# Designing a nanobody against ribosomal silencing factor RsfS

Target, RsfS from Acidobacteriota: MCILSHYSTIRSGAILSGADRNQPDTPLWLVAVRAAESKKATEIKVLDLTGVTSFTDCFVVCTGANARQIQAITEEIGLKLKEHGEFPISMEGYNQAEWVLVDYGDFLVHIFSPRSRAYYDLERLWRNARNVEIPAA

Starting nanobody, numbered sequentially: QVQLVESGGGLVQVGGSLRLSCVVSGSVSGYSNVGWYRQAPGKRREMVADINSDSTIKYAGSVKGRFTISRDNAKKTSYLQMNNVKPEDTGVYYCRLLEFIFYWGQGTQVTVSS

This is the structural model for those sequences.
């Protein structure tokens, strides 16, 4: 599941260990989740895509109430992942902030407006993905 | 590798019609949301039409009633039927696929002339 994403993060974390610090491995998708929570994101879900596609291991999906909050959520996720040596491969939609998609390779981050969340309904599109329980903070 | 190829662009007279096609090729896990966007010179890229996997459709207000989006899932092809075109419809038209990330075509030019 997203434990396999943690294994992929350990390979990236080995690079990080060579760079800056020896810290317990937190799954990088969970770092993104905590960052989103700190900026009051809502409807935070993690979908396990292993067994559905080889493109990525999981989606981190959340909702921001408005463009400013969507951008703030995006920025905080970027900041916290940077602290773990992790950088996006690509980012789309930041300026319009209706649907921001950040590709971190092993996982994708989707930050929706409420309207875009309802319209695209990614959970229904990817209903074969398993929901990952987010550990309590 | 996923690729999107638009076709059907060109010169069209005011009030005329044009049909754009977008074929998706390569390894695609799902053929989910497809959309058409356009960019006029000096303007930002804007949504024109969008169709979900359940066939729910969204149109920009400026094209509603004149343009029709459709899809053929077996051929992984989307279509934009442009009727009663106006000068403000001039621009480069891009198709977009949402699978896991956004995939974009190279664009096809539509020029509306009097």

Every structure and binding outcome here comes from computation, not experiment.

## 1. N33I and L98F

Should we worry that N33I with L98F might wreck binding?

Prediction: No, binding should improve greatly. The starting nanobody has no reliable modelled placement. Now I33 in CDR1 meets target W99, Y120 and L125, while F98 in CDR3 lies against target F59, W99, L101, H110 and L122. Both plausibly suit this hydrophobic surface, though neither is tested alone. This variant becomes the parent, the base for further mutations.

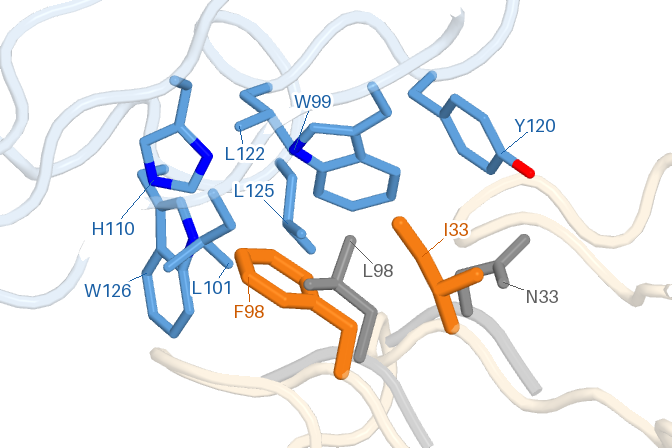
N33I and L98F near target W99, L101 and Y120, with old side chains gray, new ones orange and target residues blue. In every panel, a dashed line is a polar contact in that particular model; some don't hold up in repeat predictions, and the text doesn't count them.

## 2. N52L and E99V

How does N52L with E99V compare with the parent?

Prediction: It probably underperforms. In CDR2, L52 still touches target Y120 but cannot make asparagine's side-chain hydrogen bond to the target Y119 backbone, a possible cause. In CDR3, V99 merely grazes target W126, where E99 had no stable contact. The parent stays.

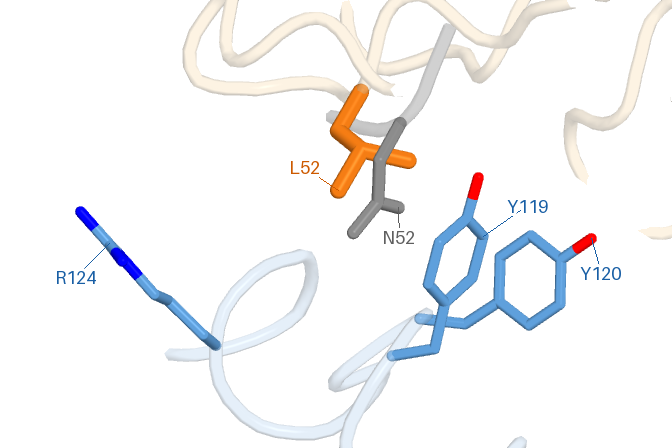
N52L beside target Y119, Y120 and R124.

## 3. I33W and T56F

Does I33W with T56F raise, lower or preserve binding?

Prediction: It lowers expected binding sharply. In the parent, I33 rests against target W99, Y120 and L125, and the backbone of CDR2's T56 hydrogen-bonds to target Y119. The variant cannot be placed reliably, perhaps because the rings are too bulky. Neither mutation is kept.

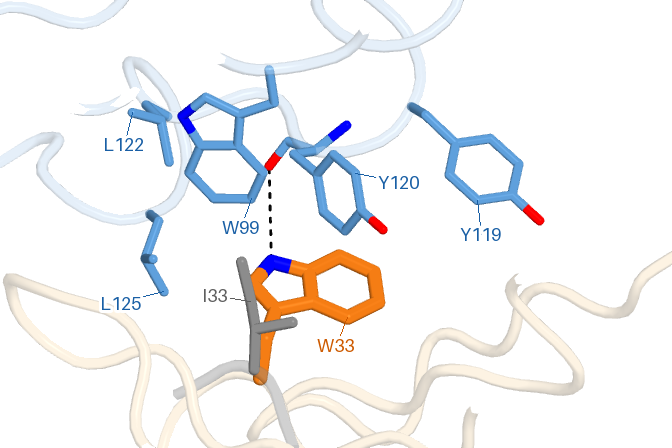
I33W among target W99, Y120 and L125.

## 4. N52Y and S53F

Is N52Y with S53F worth making?

Prediction: Probably not; binding is predicted to fall steeply. Binder F53 touches target L125 as serine did. Binder Y52 hydrogen-bonds to the backbone of target Y119 and Y120 but loses asparagine's packing there, and binder D50 and T56 lose hydrogen bonds to that pair. Larger side chains may displace CDR2. The parent stays.

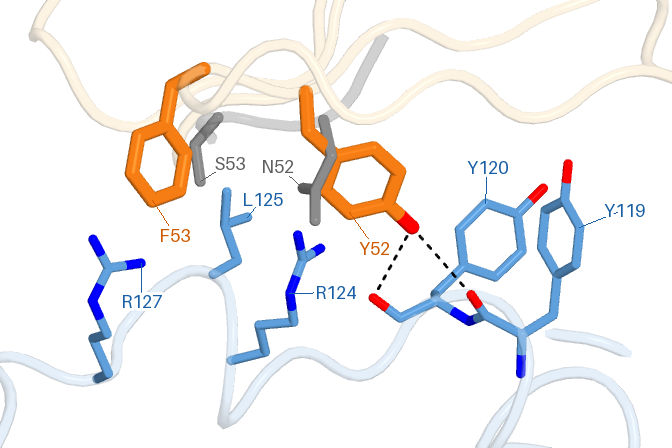
N52Y and S53F near target Y119, Y120 and L125, with the old binder overlaid on the new pose.

## 5. S53N, K58W and F102I

Before we order S53N, K58W and F102I together, do they hurt binding?

Prediction: Yes, modelled binding suffers badly. In CDR2, W58 keeps lysine's contact with target Y119 and adds target E98 and R115, but N53 lets go of target L125. In CDR3, I102 retains target L101 while losing target E92 and W99, suggesting that the ring's reach matters. All three are discarded.

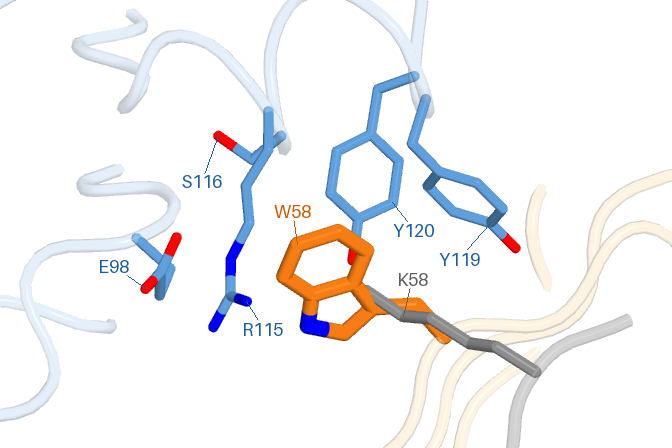
K58W beside target E98, R115 and Y119.

## 6. F98W and F100L

With F98W and F100L, does the binder hold on any differently?

Prediction: Yes, its computed hold is far weaker. The parent's F98 sits among five target side chains, and its F100, also in CDR3, covers target T53, F55, F59 and W126. No dependable pose remains: tryptophan may crowd its site, or leucine may cover too little. The parent stays.

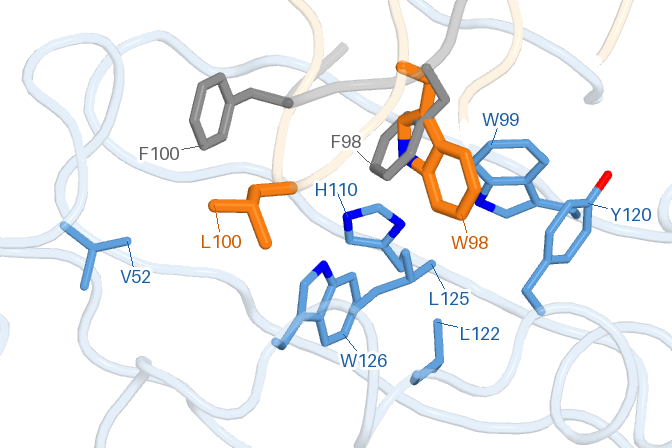
F98W and F100L near target W99, H110 and W126.

## 7. Y31M and F100E

Is there reason to fear Y31M with F100E?

Prediction: Yes, binding is predicted to worsen greatly. In CDR1, M31 loses tyrosine's contact with target L125. Binder E100 hydrogen-bonds to target T53 and still touches target F55 and W126, but leaves target F59. A charge among these rings is probably costly. Both mutations are dropped.

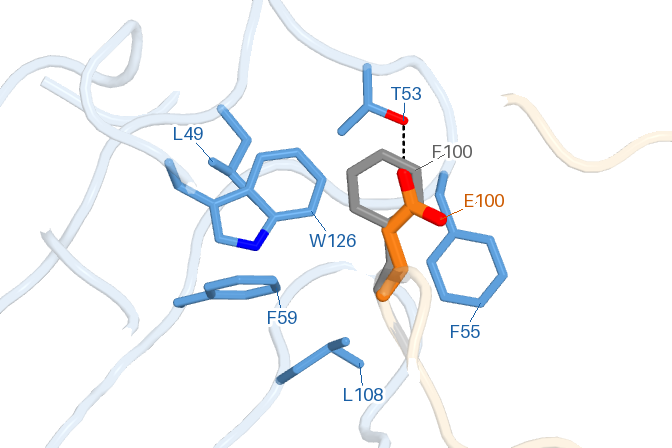
F100E among target T53, F55, F59 and W126.

## 8. R96N and F98V

How does R96N with F98V measure up to the parent?

Prediction: It probably falls far short. The parent's R96, in CDR3, only brushes target W99 and Y120, whereas its F98 is closely surrounded. The variant has no convincing pose. Valine may leave a cavity, though R96N could contribute too. The parent stays.

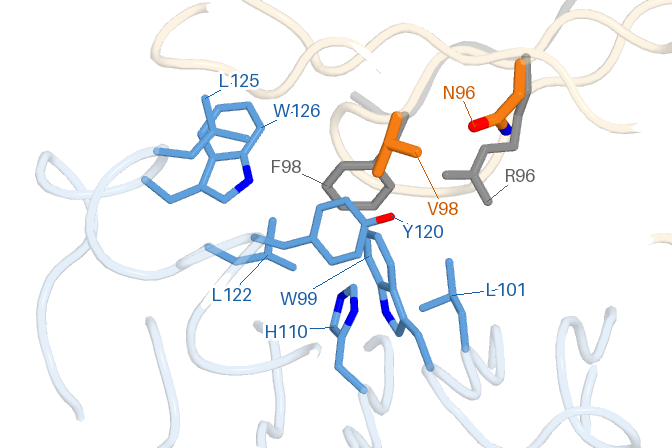
R96N and F98V near target W99, L101 and Y120.

## 9. S29P and F100Y

Does binding rise, fall or hold steady with S29P and F100Y?

Prediction: It is expected to rise. In CDR1, P29 meets target F55, where serine had no lasting contact. Binder Y100 keeps phenylalanine's partners and also reaches target L49. Broader coverage of this hydrophobic patch may explain the gain, and either mutation could be responsible. This is the new parent.

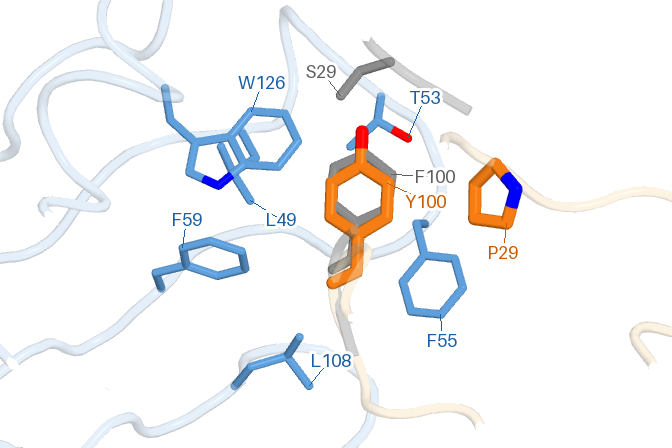
S29P and F100Y near target L49, F55 and W126.

## 10. S32Y and K58L

Would S32Y with K58L be worthwhile?

Prediction: Probably not; a large drop in binding is predicted. Binder L58 touches target Y119, as lysine did. In CDR1, Y32 only skims target L125, which serine lay against. Binder Y31 gains target L125 and R127, but binder P29 loses target F55, hinting at a shifted loop. The parent stays.

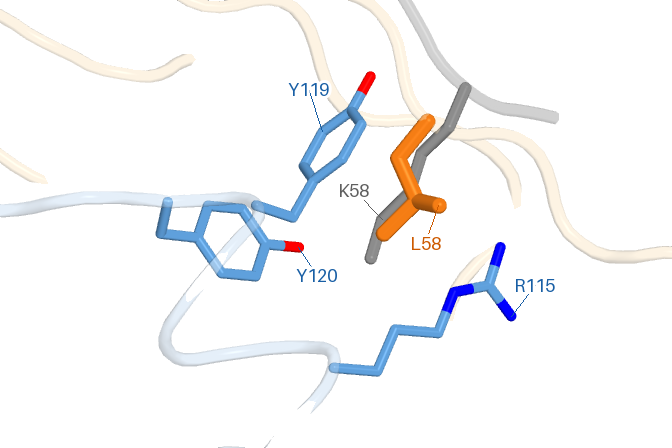
K58L beside target R115, Y119 and Y120.

## 11. V34T, T56I and K58L

Before V34T, T56I and K58L go on the order sheet, do they harm binding?

Prediction: No, they should help. In CDR1, T34 has no stable target contact, like valine before it. Binder I56 keeps threonine's packing and backbone hydrogen bond with target Y119, and binder L58 and N52 gain backbone hydrogen bonds to it. CDR2 may fit this tyrosine better. K58L also appears in variant 10, so it guarantees no gain. All three enter the parent.

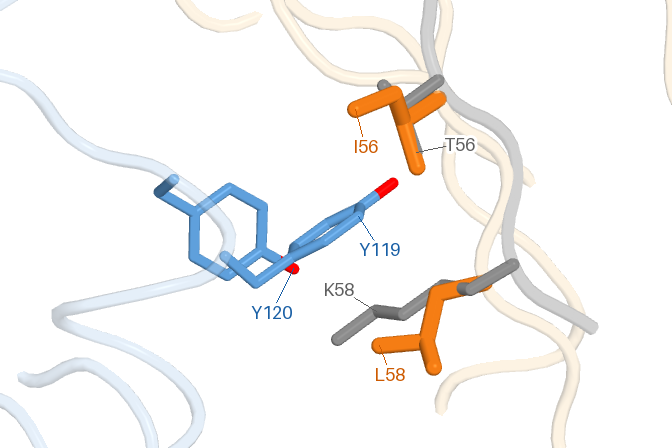
T56I and K58L beside target Y119 and Y120.

## 12. I56L and Y100I

Does swapping in I56L and Y100I alter the binder's grip?

Prediction: Yes, the modelled grip loosens. Binder L56 keeps its backbone hydrogen bond to target Y119 but stops packing there, and binder I100 loses tyrosine's reach to target L49. Shape seems to matter beyond hydrophobicity, and new contacts from binder F98 and E99 do not compensate. The parent stays.

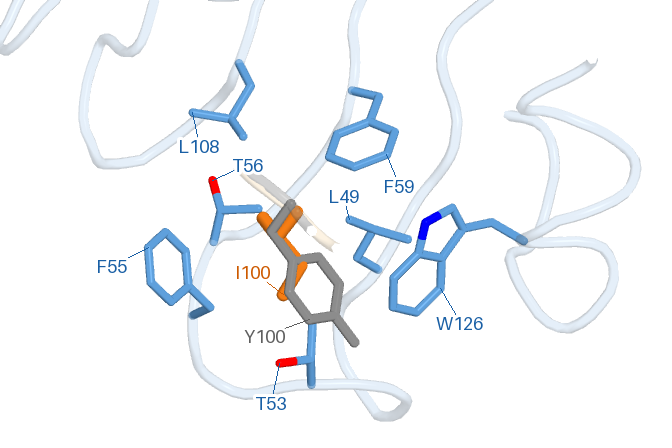
Y100I among target L49, F55, F59 and W126.

## 13. N52M and I101E

Should N52M with I101E worry us?

Prediction: Yes, much weaker binding is expected. In the parent, N52 hydrogen-bonds to target Y119, and CDR3's I101 lies against target F55 and L108. The variant finds no trustworthy placement, possibly because methionine lacks the amide and glutamate brings charge to a nonpolar patch. Neither is kept.

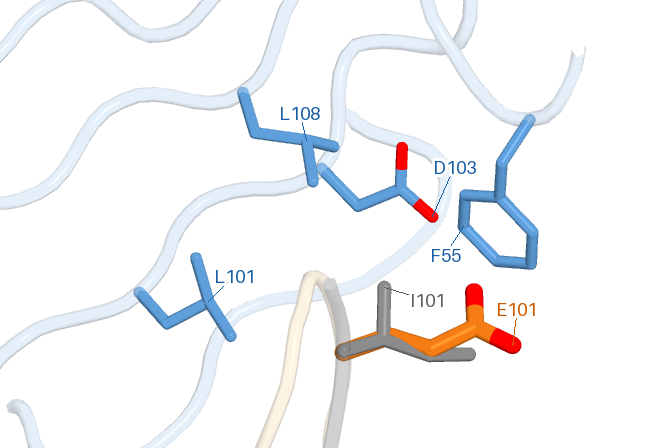
I101E near target F55, D103 and L108, with the variant overlaid on the parent's pose.

## 14. D50V, L58Y and Y100L

How do D50V, L58Y and Y100L together fare against the parent?

Prediction: They probably do far worse. The parent's D50, in CDR2, hydrogen-bonds to target Y120, which valine's side chain cannot do. The other mutations add bulk beside target Y119 and remove a ring beside target F55. With the pose uncertain, contacts cannot separate these causes. The parent stays.

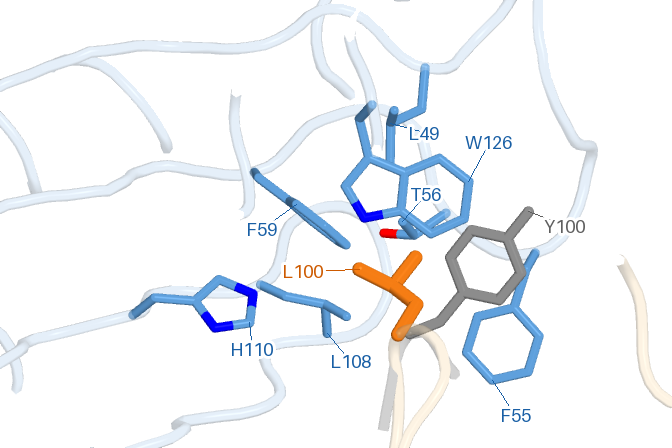
Y100L near target L49, F55 and W126, with the variant overlaid on the parent's pose.

## 15. L58F and Y103N

Does L58F with Y103N strengthen, weaken or preserve binding?

Prediction: It weakens computed binding greatly. The parent's L58 sits against target Y119, while its Y103, in CDR3, hardly reaches target F55. No reliable pose emerges, and these contacts do not explain so large a loss. Both mutations are dropped.

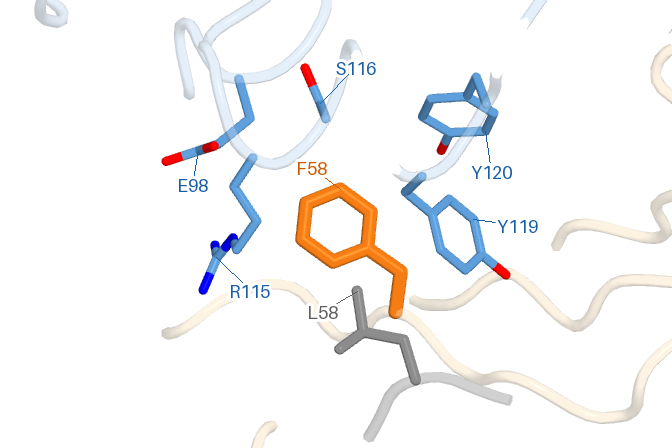
L58F near target R115, Y119 and Y120.

## What this target wants

Variant 11 is the best overall, carrying S29P, N33I, V34T, T56I, K58L, L98F and F100Y. Its interface is confidently modelled, and its predicted binding far exceeds that of the start.

Final nanobody: QVQLVESGGGLVQVGGSLRLSCVVSGSVPGYSITGWYRQAPGKRREMVADINSDSIILYAGSVKGRFTISRDNAKKTSYLQMNNVKPEDTGVYYCRLFEYIFYWGQGTQVTVSS

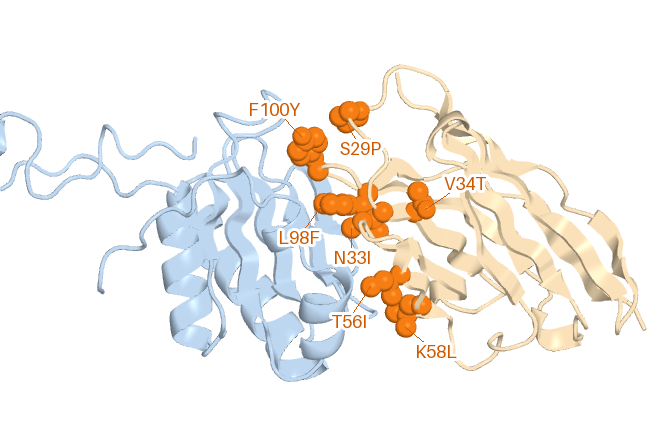
The final complex, with the target pale blue, the binder pale orange and side chains that differ from the start as orange spheres.

Because mutations always come in groups here, preferences at single positions are inferences.

The predictions favor a hydrophobic, largely aromatic CDR3. Binder F98 covers target W99, L101, H110 and L122, and binder Y100 spans target L49, T53, F55, F59 and W126. Binder I101 meets target F55 and L108, while binder F102 rests on target E92, W99 and L101.

Around the target's helical Y119 and Y120, they favor compact polar side chains for hydrogen bonding (binder D50 and N52) and aliphatic ones for packing (binder I33, I56 and L58). The small binder residues S32 and S53 suit target L125.

In the binder, they disfavor charge at 100 or 101, loss of the rings at 98, 100 or 102, tryptophan at 98, replacement of D50 or N52, and aromatic bulk at 32, 33, 53, 56 or 58.